# Reshaping a nanobody against a bacterial monooxygenase family protein

## The starting design

The starting design was a 116-residue nanobody (VHH), modelled against a bacterial protein of the antibiotic biosynthesis monooxygenase family.

Target: MIRIAYKWKVQKSNQEKFKTAWAKATSKIRASKNGARGSVLLHSHQDSTEFLTIARWDTIESWQQFWKSPLKKEMQPMHDIAERLSVDVFEEIEDFTI

Starting nanobody: EVQLQASGGGLVQAGGSLRLSCAASRSLFDFLRLGWYRQAPGKQRELVASITDYGKIKYPDSVKGRFAISRDNAENTVYLQMNSLKPEDTAVYYCNTRDLRGREFWGQGTQVTVSS

Backbone model:
């Protein structure tokens, strides 16, 4: 199980649009049955223009295939109104959340 | 591993144009970002142009309107069109990529010299 952490810079005037764009993209990508397990959207308490989205994928290969697929364009509306600052890939070791 | 080969540098008079090319050893679809940087003697390396996998382009004010980044996915090549060149544009120019895991790769530099 893989986690993909995306950090975003989102100007205040675009933040509601960003949340809407993220929700639409996440719903379509998860419904594709290509190994996507959904995403969480987090807003920084320390920088009000920073957001973190964390996607969950079955494997790194399934995420890489998504990146090379037409489905990748579902994220385009997020990129139109925000700046992606980083992409970090993690392997999930343990999850003790409820 | 990614190999990047930059070419197209040379000597040009002020007001002239050059086109730099950077051939990648892999598909350009493997990268989150493609870019050009330059470094003049005694200065820090600076961004000149970048394009993301979603087509978002950035230029610093010093080159905006004069330089244009583009890509040819069929040839796995990134271009920098440089117009209205100034002596201040004299530098070694480097191409750079960032892959899907955030790893950066750098090409060898190509010298651009703009004479007055």
């Amino acid at each position: 199980m893989i986690r993909i952490a995306y950090k975003w810079k989102v100007q205040k005037s675009n933040q509601e649009k960003f949340k809407t764009a993220w929700a639409k993209a996440t719903s379509k990508i998860r419904a594709s049955k290509n190994g996507a397990r959904g995403s969480v959207l987090l807003h920084s308490h320390q920088d009000s223009t920073e957001f973190l989205t964390i996607a969950r994928w079955d494997t790194i290969e399934s995420w890489q295939q998504f990146w090379k697929s037409p489905l990748k364009k579902e994220m385009q509306p997020m990129h139109d109104i925000a700046e992606r600052l980083s992409v970090d890939v993690f392997e999930e070791i343990e999850d003790f959340t409820i | 591993e990614v190999q990047l080969q930059a070419s197209g540098g040379g000597l040009v008079q002020a007001g002239g144009s050059l086109r730099l090319s950077c051939a990648a050893s892999r598909s350009l679809f493997d990268f989150l970002r493609l870019g050009w940087y330059r470094q003049a003697p005694g200065k820090q390396r600076e961004l000149v142009a970048s394009i993301t996998d979603y087509g978002k382009i950035k230029y610093p004010d010093s080159v905006k309107g004069r330089f244009a980044i583009s890509r040819d996915n069929a040839e796995n090549t990134v271009y920098l069109q440089m117009n209205s060149l100034k002596p201040e544009d004299t530098a070694v120019y480097y191409c750079n990529t960032r892959d899907l895991r955030g790893r950066e790769f750098w090409g060898q530099g190509t010298q651009v010299t703009v004479s007055s």

Numbering runs sequentially along each chain and follows no antibody scheme. All structures and binding outcomes were computed, and none was measured in a laboratory.

The nanobody's three binding loops lay across target helices and a neighbouring strand. In CDR1, D30 paired with target K68, and L32 rested on target W67 and V87. In CDR2, D53 and Y54 met the surface around target W67 and K72, while K58 paired with target E83. In CDR3, L100 and R101 covered target I60, W63, Q64 and W67.

Each mutant was made from, and compared with, the best design so far, called the working design. Changes always refer to the nanobody.

## Y to P at position 54, L to F at 100, R to H at 101

Y54 lay against target W67, K72, M75, Q76 and H79. L100 touched target W63, Q64 and W67, and R101 touched target I60.

The predicted consequence was much poorer binding. No reliable complex emerged, perhaps because two loops were disturbed at once, and no single change could be blamed.

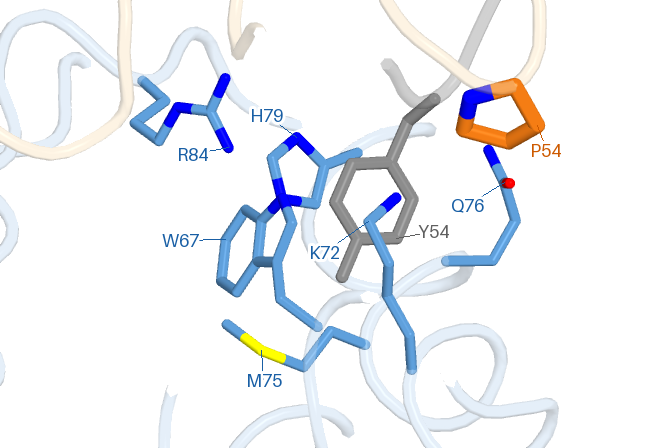
Y to P at position 54, overlaid on the earlier pose near target W67, K72 and H79, with the old side chain gray, the new orange and target residues blue. Dashes in these pictures mark polar contacts in a single prediction; some don't hold up in repeat predictions, and the text doesn't count them.

## Y to Q at position 54, L to M at 100, R to Y at 101

This mutant altered the same residues, which spanned the target from I60 to H79.

The prediction called for greatly reduced binding, with no settled placement. Flexible glutamine may have replaced the flat ring poorly, although the CDR3 changes could also have contributed.

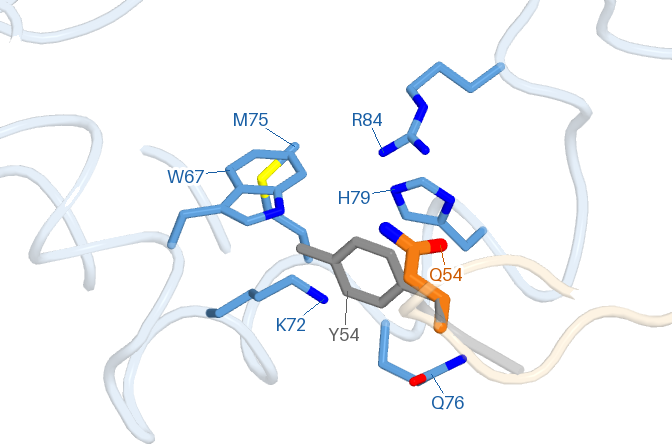
Y to Q at position 54, overlaid on the earlier pose near target W67, M75 and H79.

## D to A at position 53

D53 formed salt bridges with target K72 and R84 and a hydrogen bond with target W67.

With alanine, predicted affinity fell steeply, and the model could not place the nanobody reliably. A methyl group offers neither charge nor hydrogen bonding, which probably explains the loss.

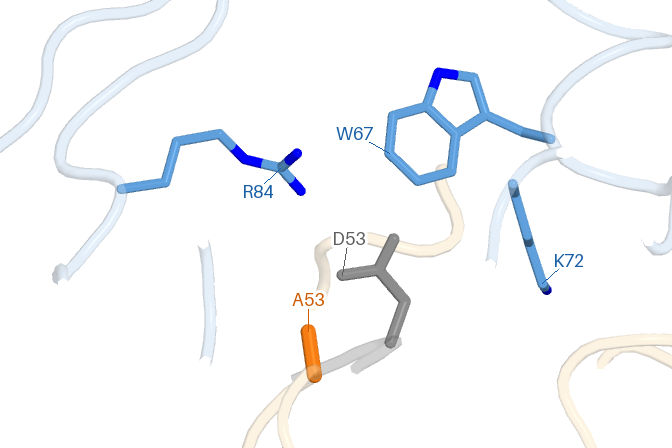
D to A at position 53, with target W67, K72 and R84.

## L to M at position 34, Y to F at 54, G to D at 55

L34 and G55 had no steady target contacts. Besides packing, Y54 hydrogen-bonded to the backbone of target K72.

This mutant was predicted to bind more tightly and became the working design. F54 kept the packing and a backbone hydrogen bond to target Q76 but lost the bond to K72, suggesting that the hydroxyl was dispensable. M34 and D55 made no steady contacts, so the interface did not explain the gain.

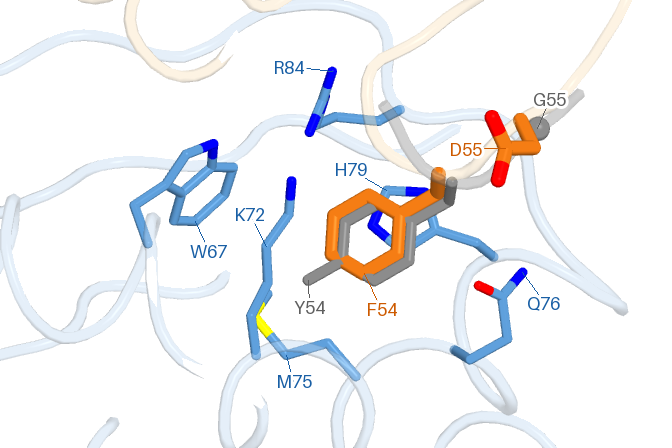
Y to F at position 54 and G to D at 55, with target W67, K72 and Q76.

## F to Y at position 54, I to A at 57

F54 covered the target patch between W67 and H79, while I57 had no regular partner.

Predicted binding held roughly level, and the working design was kept. Y54 regained its bond to target K72, nanobody K56 paired with target D80, and K58 packed against target E83. A57 stayed out of contact. Either ring apparently suited position 54.

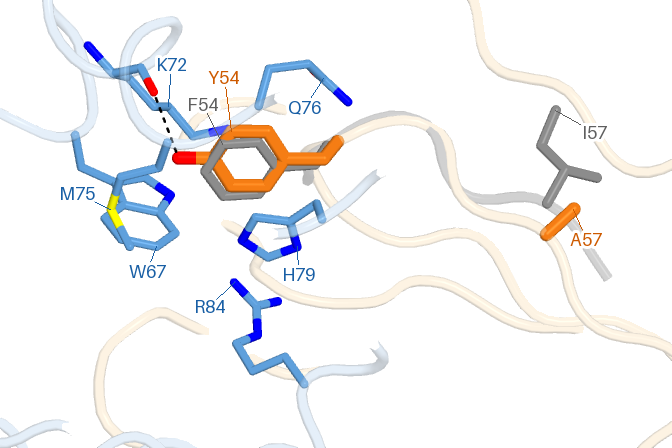
F to Y at position 54 and I to A at 57, with target K72, M75 and H79.

## F to G at position 54, K to Y at 56

F54 supplied broad packing, and K56 hydrogen-bonded to the backbone of target H79.

The computed verdict was far weaker binding, without a dependable pose. Glycine probably left the patch uncovered and loosened the loop, though its effect could not be separated from that of Y56.

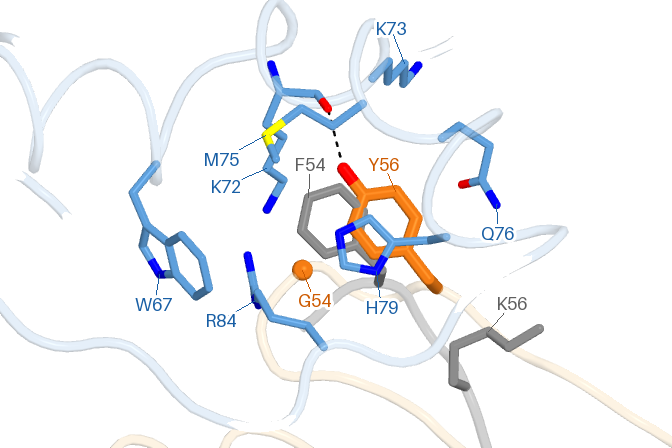
F to G at position 54 and K to Y at 56, with target W67, Q76 and H79.

## F to L at position 29, F to Y at 54

F29 only grazed target W67 and K68, whereas F54 was closely packed.

Predicted affinity dropped sharply, and no credible complex formed. Because Y54 had been tolerated before, suspicion fell on L29 or the combination, but the faint contacts of F29 offered no explanation.

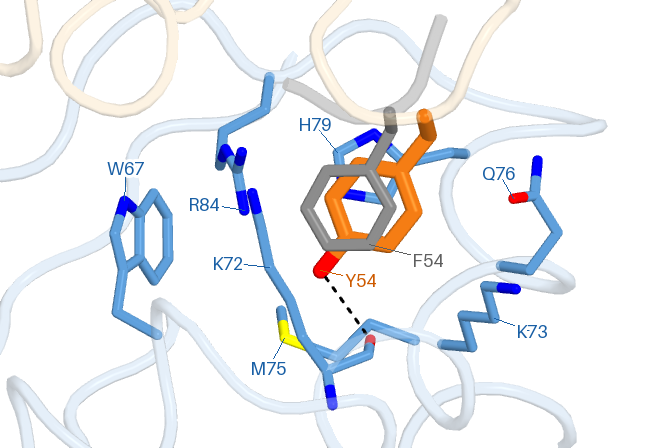
F to Y at position 54, with target W67, K72 and Q76.

## F to I at position 54

This change removed only the ring lying against target W67, K72, M75, Q76 and H79.

The mutant was expected to bind far more loosely and found no convincing pose. Isoleucine is hydrophobic but branched, so the site probably needed a broad, flat side chain.

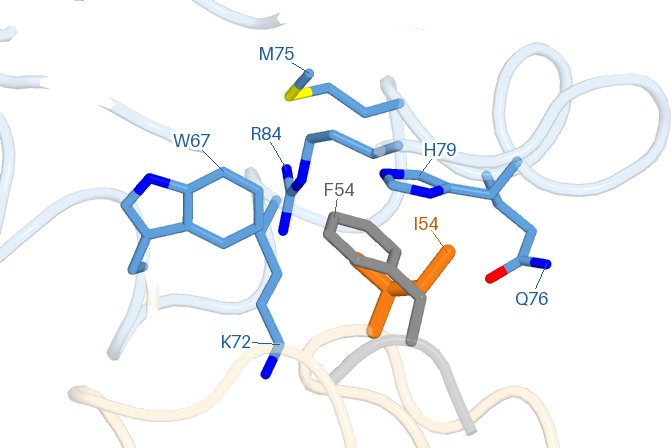
F to I at position 54, with target W67, M75 and H79.

## D to T at position 53

D53 still linked target W67, K72 and R84.

Binding worsened greatly in the prediction, which gave no trustworthy arrangement. Threonine can hydrogen-bond, but presumably could not replace a negative charge between two positive side chains.

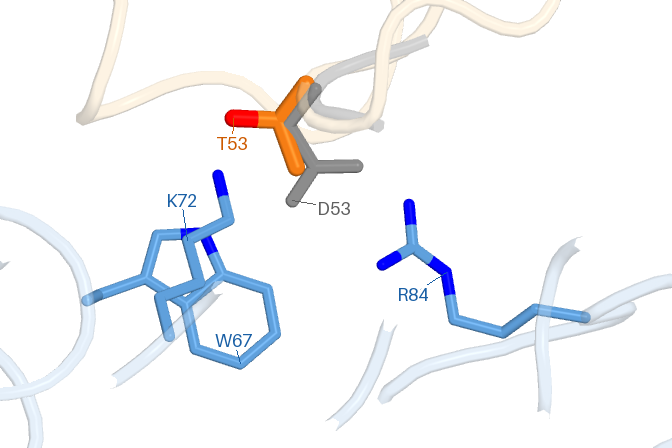
D to T at position 53, overlaid on the earlier pose near target W67, K72 and R84.

## L to N at position 32

L32 packed against target W67 and V87, and its backbone hydrogen-bonded to target R84.

The prediction was reduced binding. N32 made no steady contact and the nanobody shifted. Its F31 met target W67, L100 reached target V87, and R26 came near the like-charged target K68, while D53 lost its hold on W67. A polar amide seemed ill suited to this hydrophobic patch.

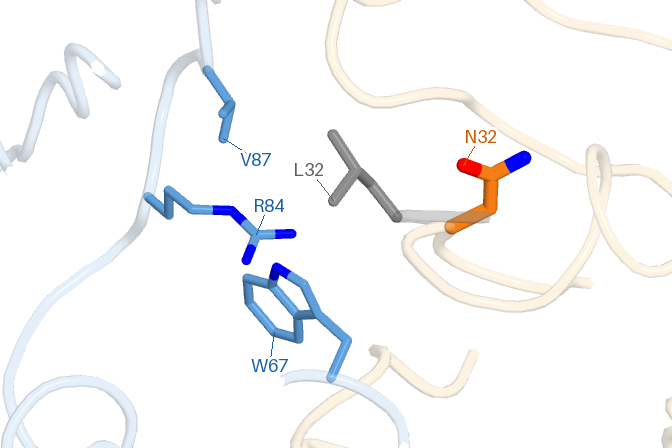
L to N at position 32, with target W67, R84 and V87.

## F to Q at position 29, R to G at 33

In CDR1, F29 brushed target W67 and K68, and R33 had no lasting contact.

With these changes, predicted affinity rose, and both entered the working design. Q29 touched the target just as lightly, and G33 made no steady contact. Nanobody K56 gained a salt bridge to target D80, but that pairing had appeared earlier without benefit. The cause may have been indirect, such as altered loop shape.

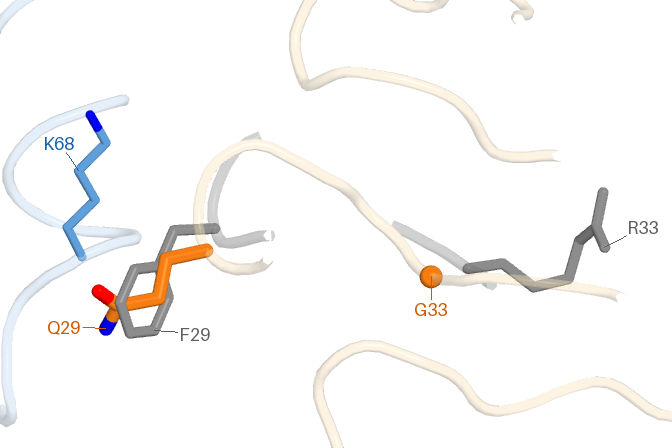
F to Q at position 29 and R to G at 33, with target K68.

## D to V at position 53

D53 remained paired with target K72 and R84.

This mutant was predicted to bind much more weakly and could not be positioned with confidence. Valine is near aspartate in size but nonpolar, so filling the space was apparently insufficient.

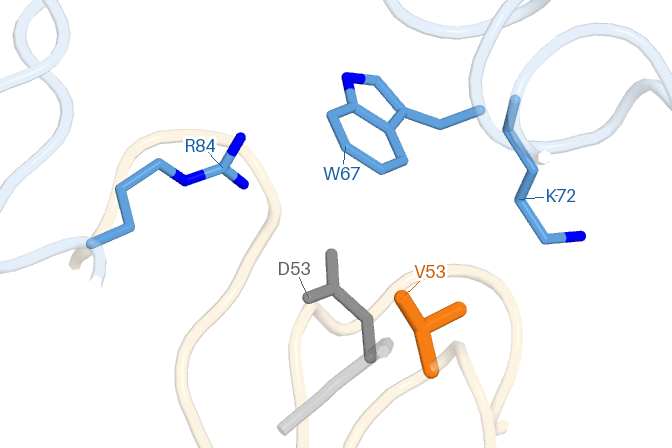
D to V at position 53, with target W67, K72 and R84.

## D to N at position 30, L to W at 32, R to K at 101

D30 paired with target K68, L32 rested on target W67 and V87, and R101 lay against target I60.

Modelled binding worsened. N30 lost the salt bridge, K101 scarcely reached I60, and W32 lay on target R84 and S86 instead. The nanobody's K56 also lost target D80, and its L100 lost target Q64. Tryptophan may have been too bulky, but any of the changes could have contributed.

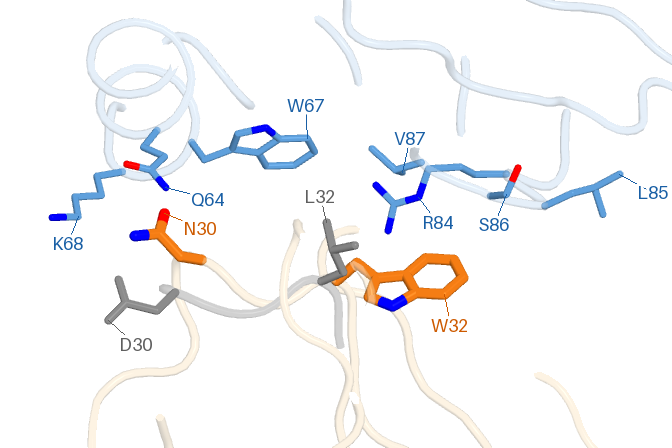
L to W at position 32 and D to N at 30, with target K68, R84 and S86.

## K to N at position 56, L to N at 100, R to Y at 101

K56 touched target H79 and paired with D80. L100 covered target W63, Q64 and W67, and R101 touched target I60.

The calculation pointed to reduced binding. N56 bonded to the H79 backbone but lost the salt bridge, and N100 retained only W63. Y101 kept I60 and added packing and a hydrogen bond with Q64, apparently too little to offset the losses.

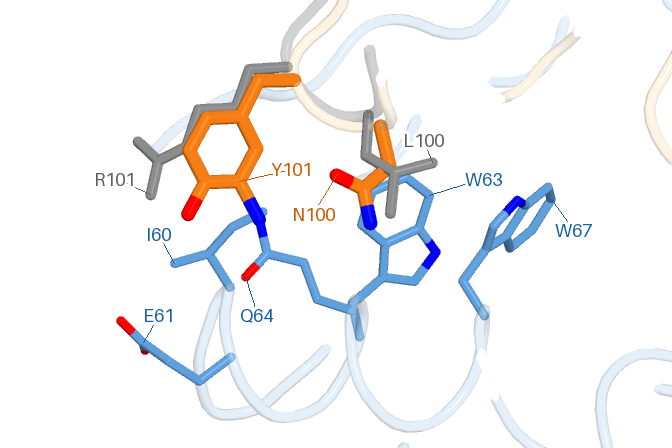
L to N at position 100 and R to Y at 101, with target I60, W63 and Q64.

## D to Y at position 53

The carboxylate of D53 sat among target W67, K72 and R84.

With tyrosine, expected affinity fell heavily, and no reliable pose remained. The ring may have crowded the site, but lost charge was the feature shared by every replacement here.

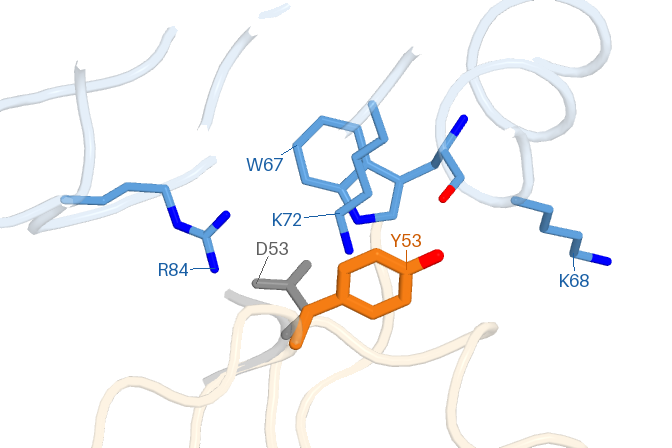
D to Y at position 53, overlaid on the earlier pose near target W67, K72 and R84.

## D to S at position 30, L to D at 32, F to P at 54

D30 paired with target K68, while L32 and F54 both packed against target W67.

The mutant was predicted to bind far less tightly, and its placement was unresolved. Losing a salt bridge and a ring while putting charge on a hydrophobic patch probably compounded the damage.

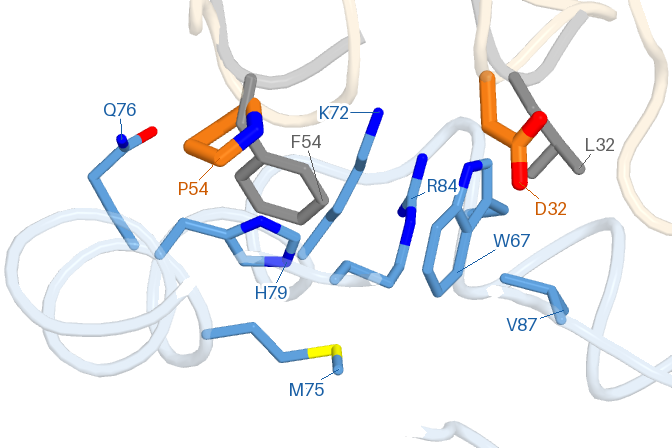
F to P at position 54 and L to D at 32, overlaid on the earlier pose near target W67, H79 and V87.

## L to F at position 32

L32 occupied the patch formed by target W67 and V87.

Predicted binding improved, and this mutant became the working design. F32 kept those contacts and the backbone bond to target R84, and also reached target W63. Phenylalanine probably filled the patch more fully than leucine, without the bulk of tryptophan.

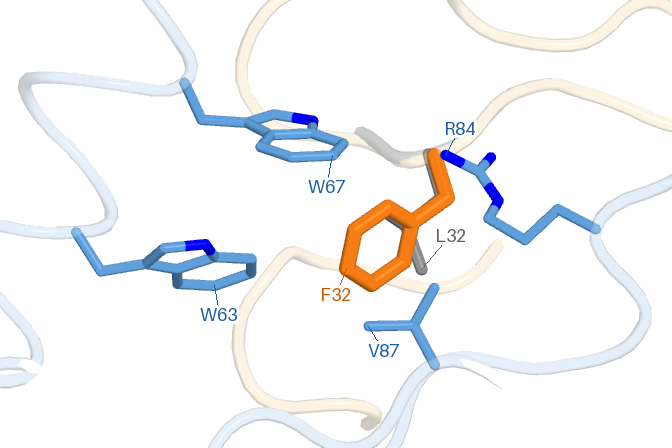
L to F at position 32, with target W63, W67 and V87.

## F to L at position 54, L to Y at 100

F54 and L100 packed on target W67, from CDR2 and CDR3 respectively.

The prediction was greatly weakened binding, with no well-defined complex. Leucine may have shared isoleucine's shortcoming at position 54, though the larger Y100 could also have interfered.

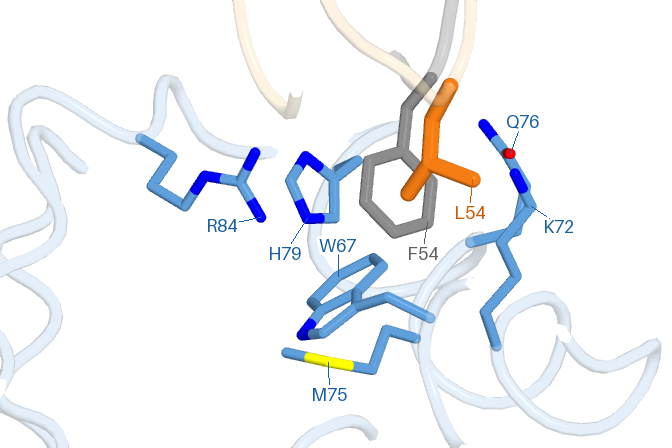
F to L at position 54, with target W67, M75 and H79.

## Q to N at position 29, F to P at 32, D to S at 53

Q29 skimmed target W67 and K68, F32 covered target W63, W67 and V87, and D53 paired with target K72 and R84.

Computed affinity fell steeply, leaving no dependable pose. Losing D53 had been enough before, and proline may have added to the harm by removing a ring and constraining CDR1.

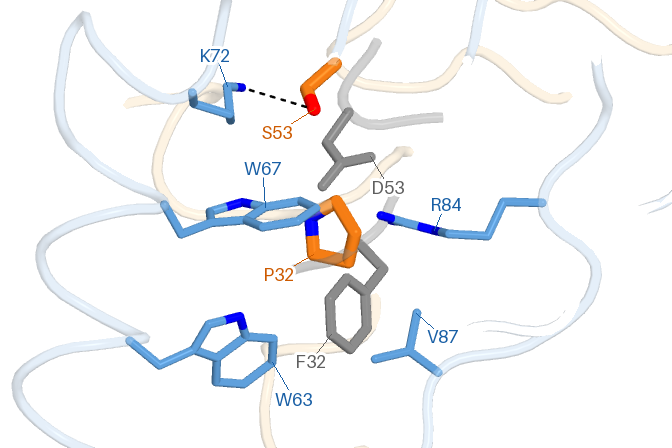
F to P at position 32 and D to S at 53, with target W67, K72 and V87.

## The final design and what the target wants

The best design overall was the mutant that introduced F32. It carried F to Q at position 29, L to F at 32, R to G at 33, L to M at 34, Y to F at 54 and G to D at 55. It was predicted to bind far better than the start, though confidence in its interface was only moderate.

Final nanobody: EVQLQASGGGLVQAGGSLRLSCAASRSLQDFFGMGWYRQAPGKQRELVASITDFDKIKYPDSVKGRFAISRDNAENTVYLQMNSLKPEDTAVYYCNTRDLRGREFWGQGTQVTVSS

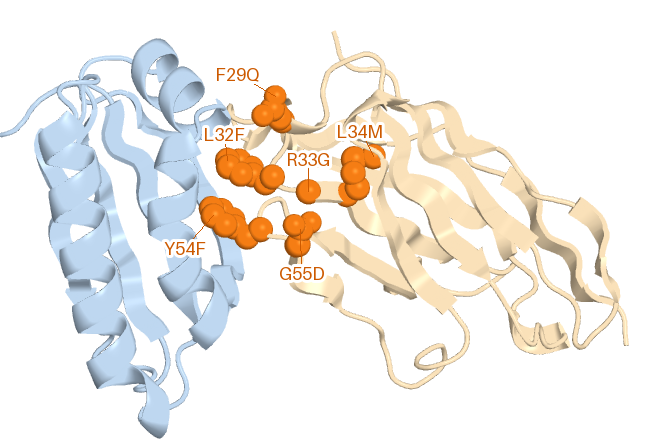
The final complex, with the target pale blue, the nanobody pale orange and side chains differing from the start as orange spheres.

The predictions favored a binder that surrounded target W67. They called for aspartate at position 53, between target K72 and R84, and phenylalanine or tyrosine at 54, reaching target M75, Q76 and H79. At 32 they favored a hydrophobic side chain, best of all phenylalanine, against target W63, W67 and V87.

Less directly, they supported keeping nanobody L100 and R101 on the helix bearing target I60 and W63, and D30 and K56 opposite target K68 and D80. These residues were only changed in combination, and K58, paired with target E83, was never varied. The predictions argued against neutralizing position 53, removing the ring at 54, or placing a polar residue, and possibly tryptophan, at 32.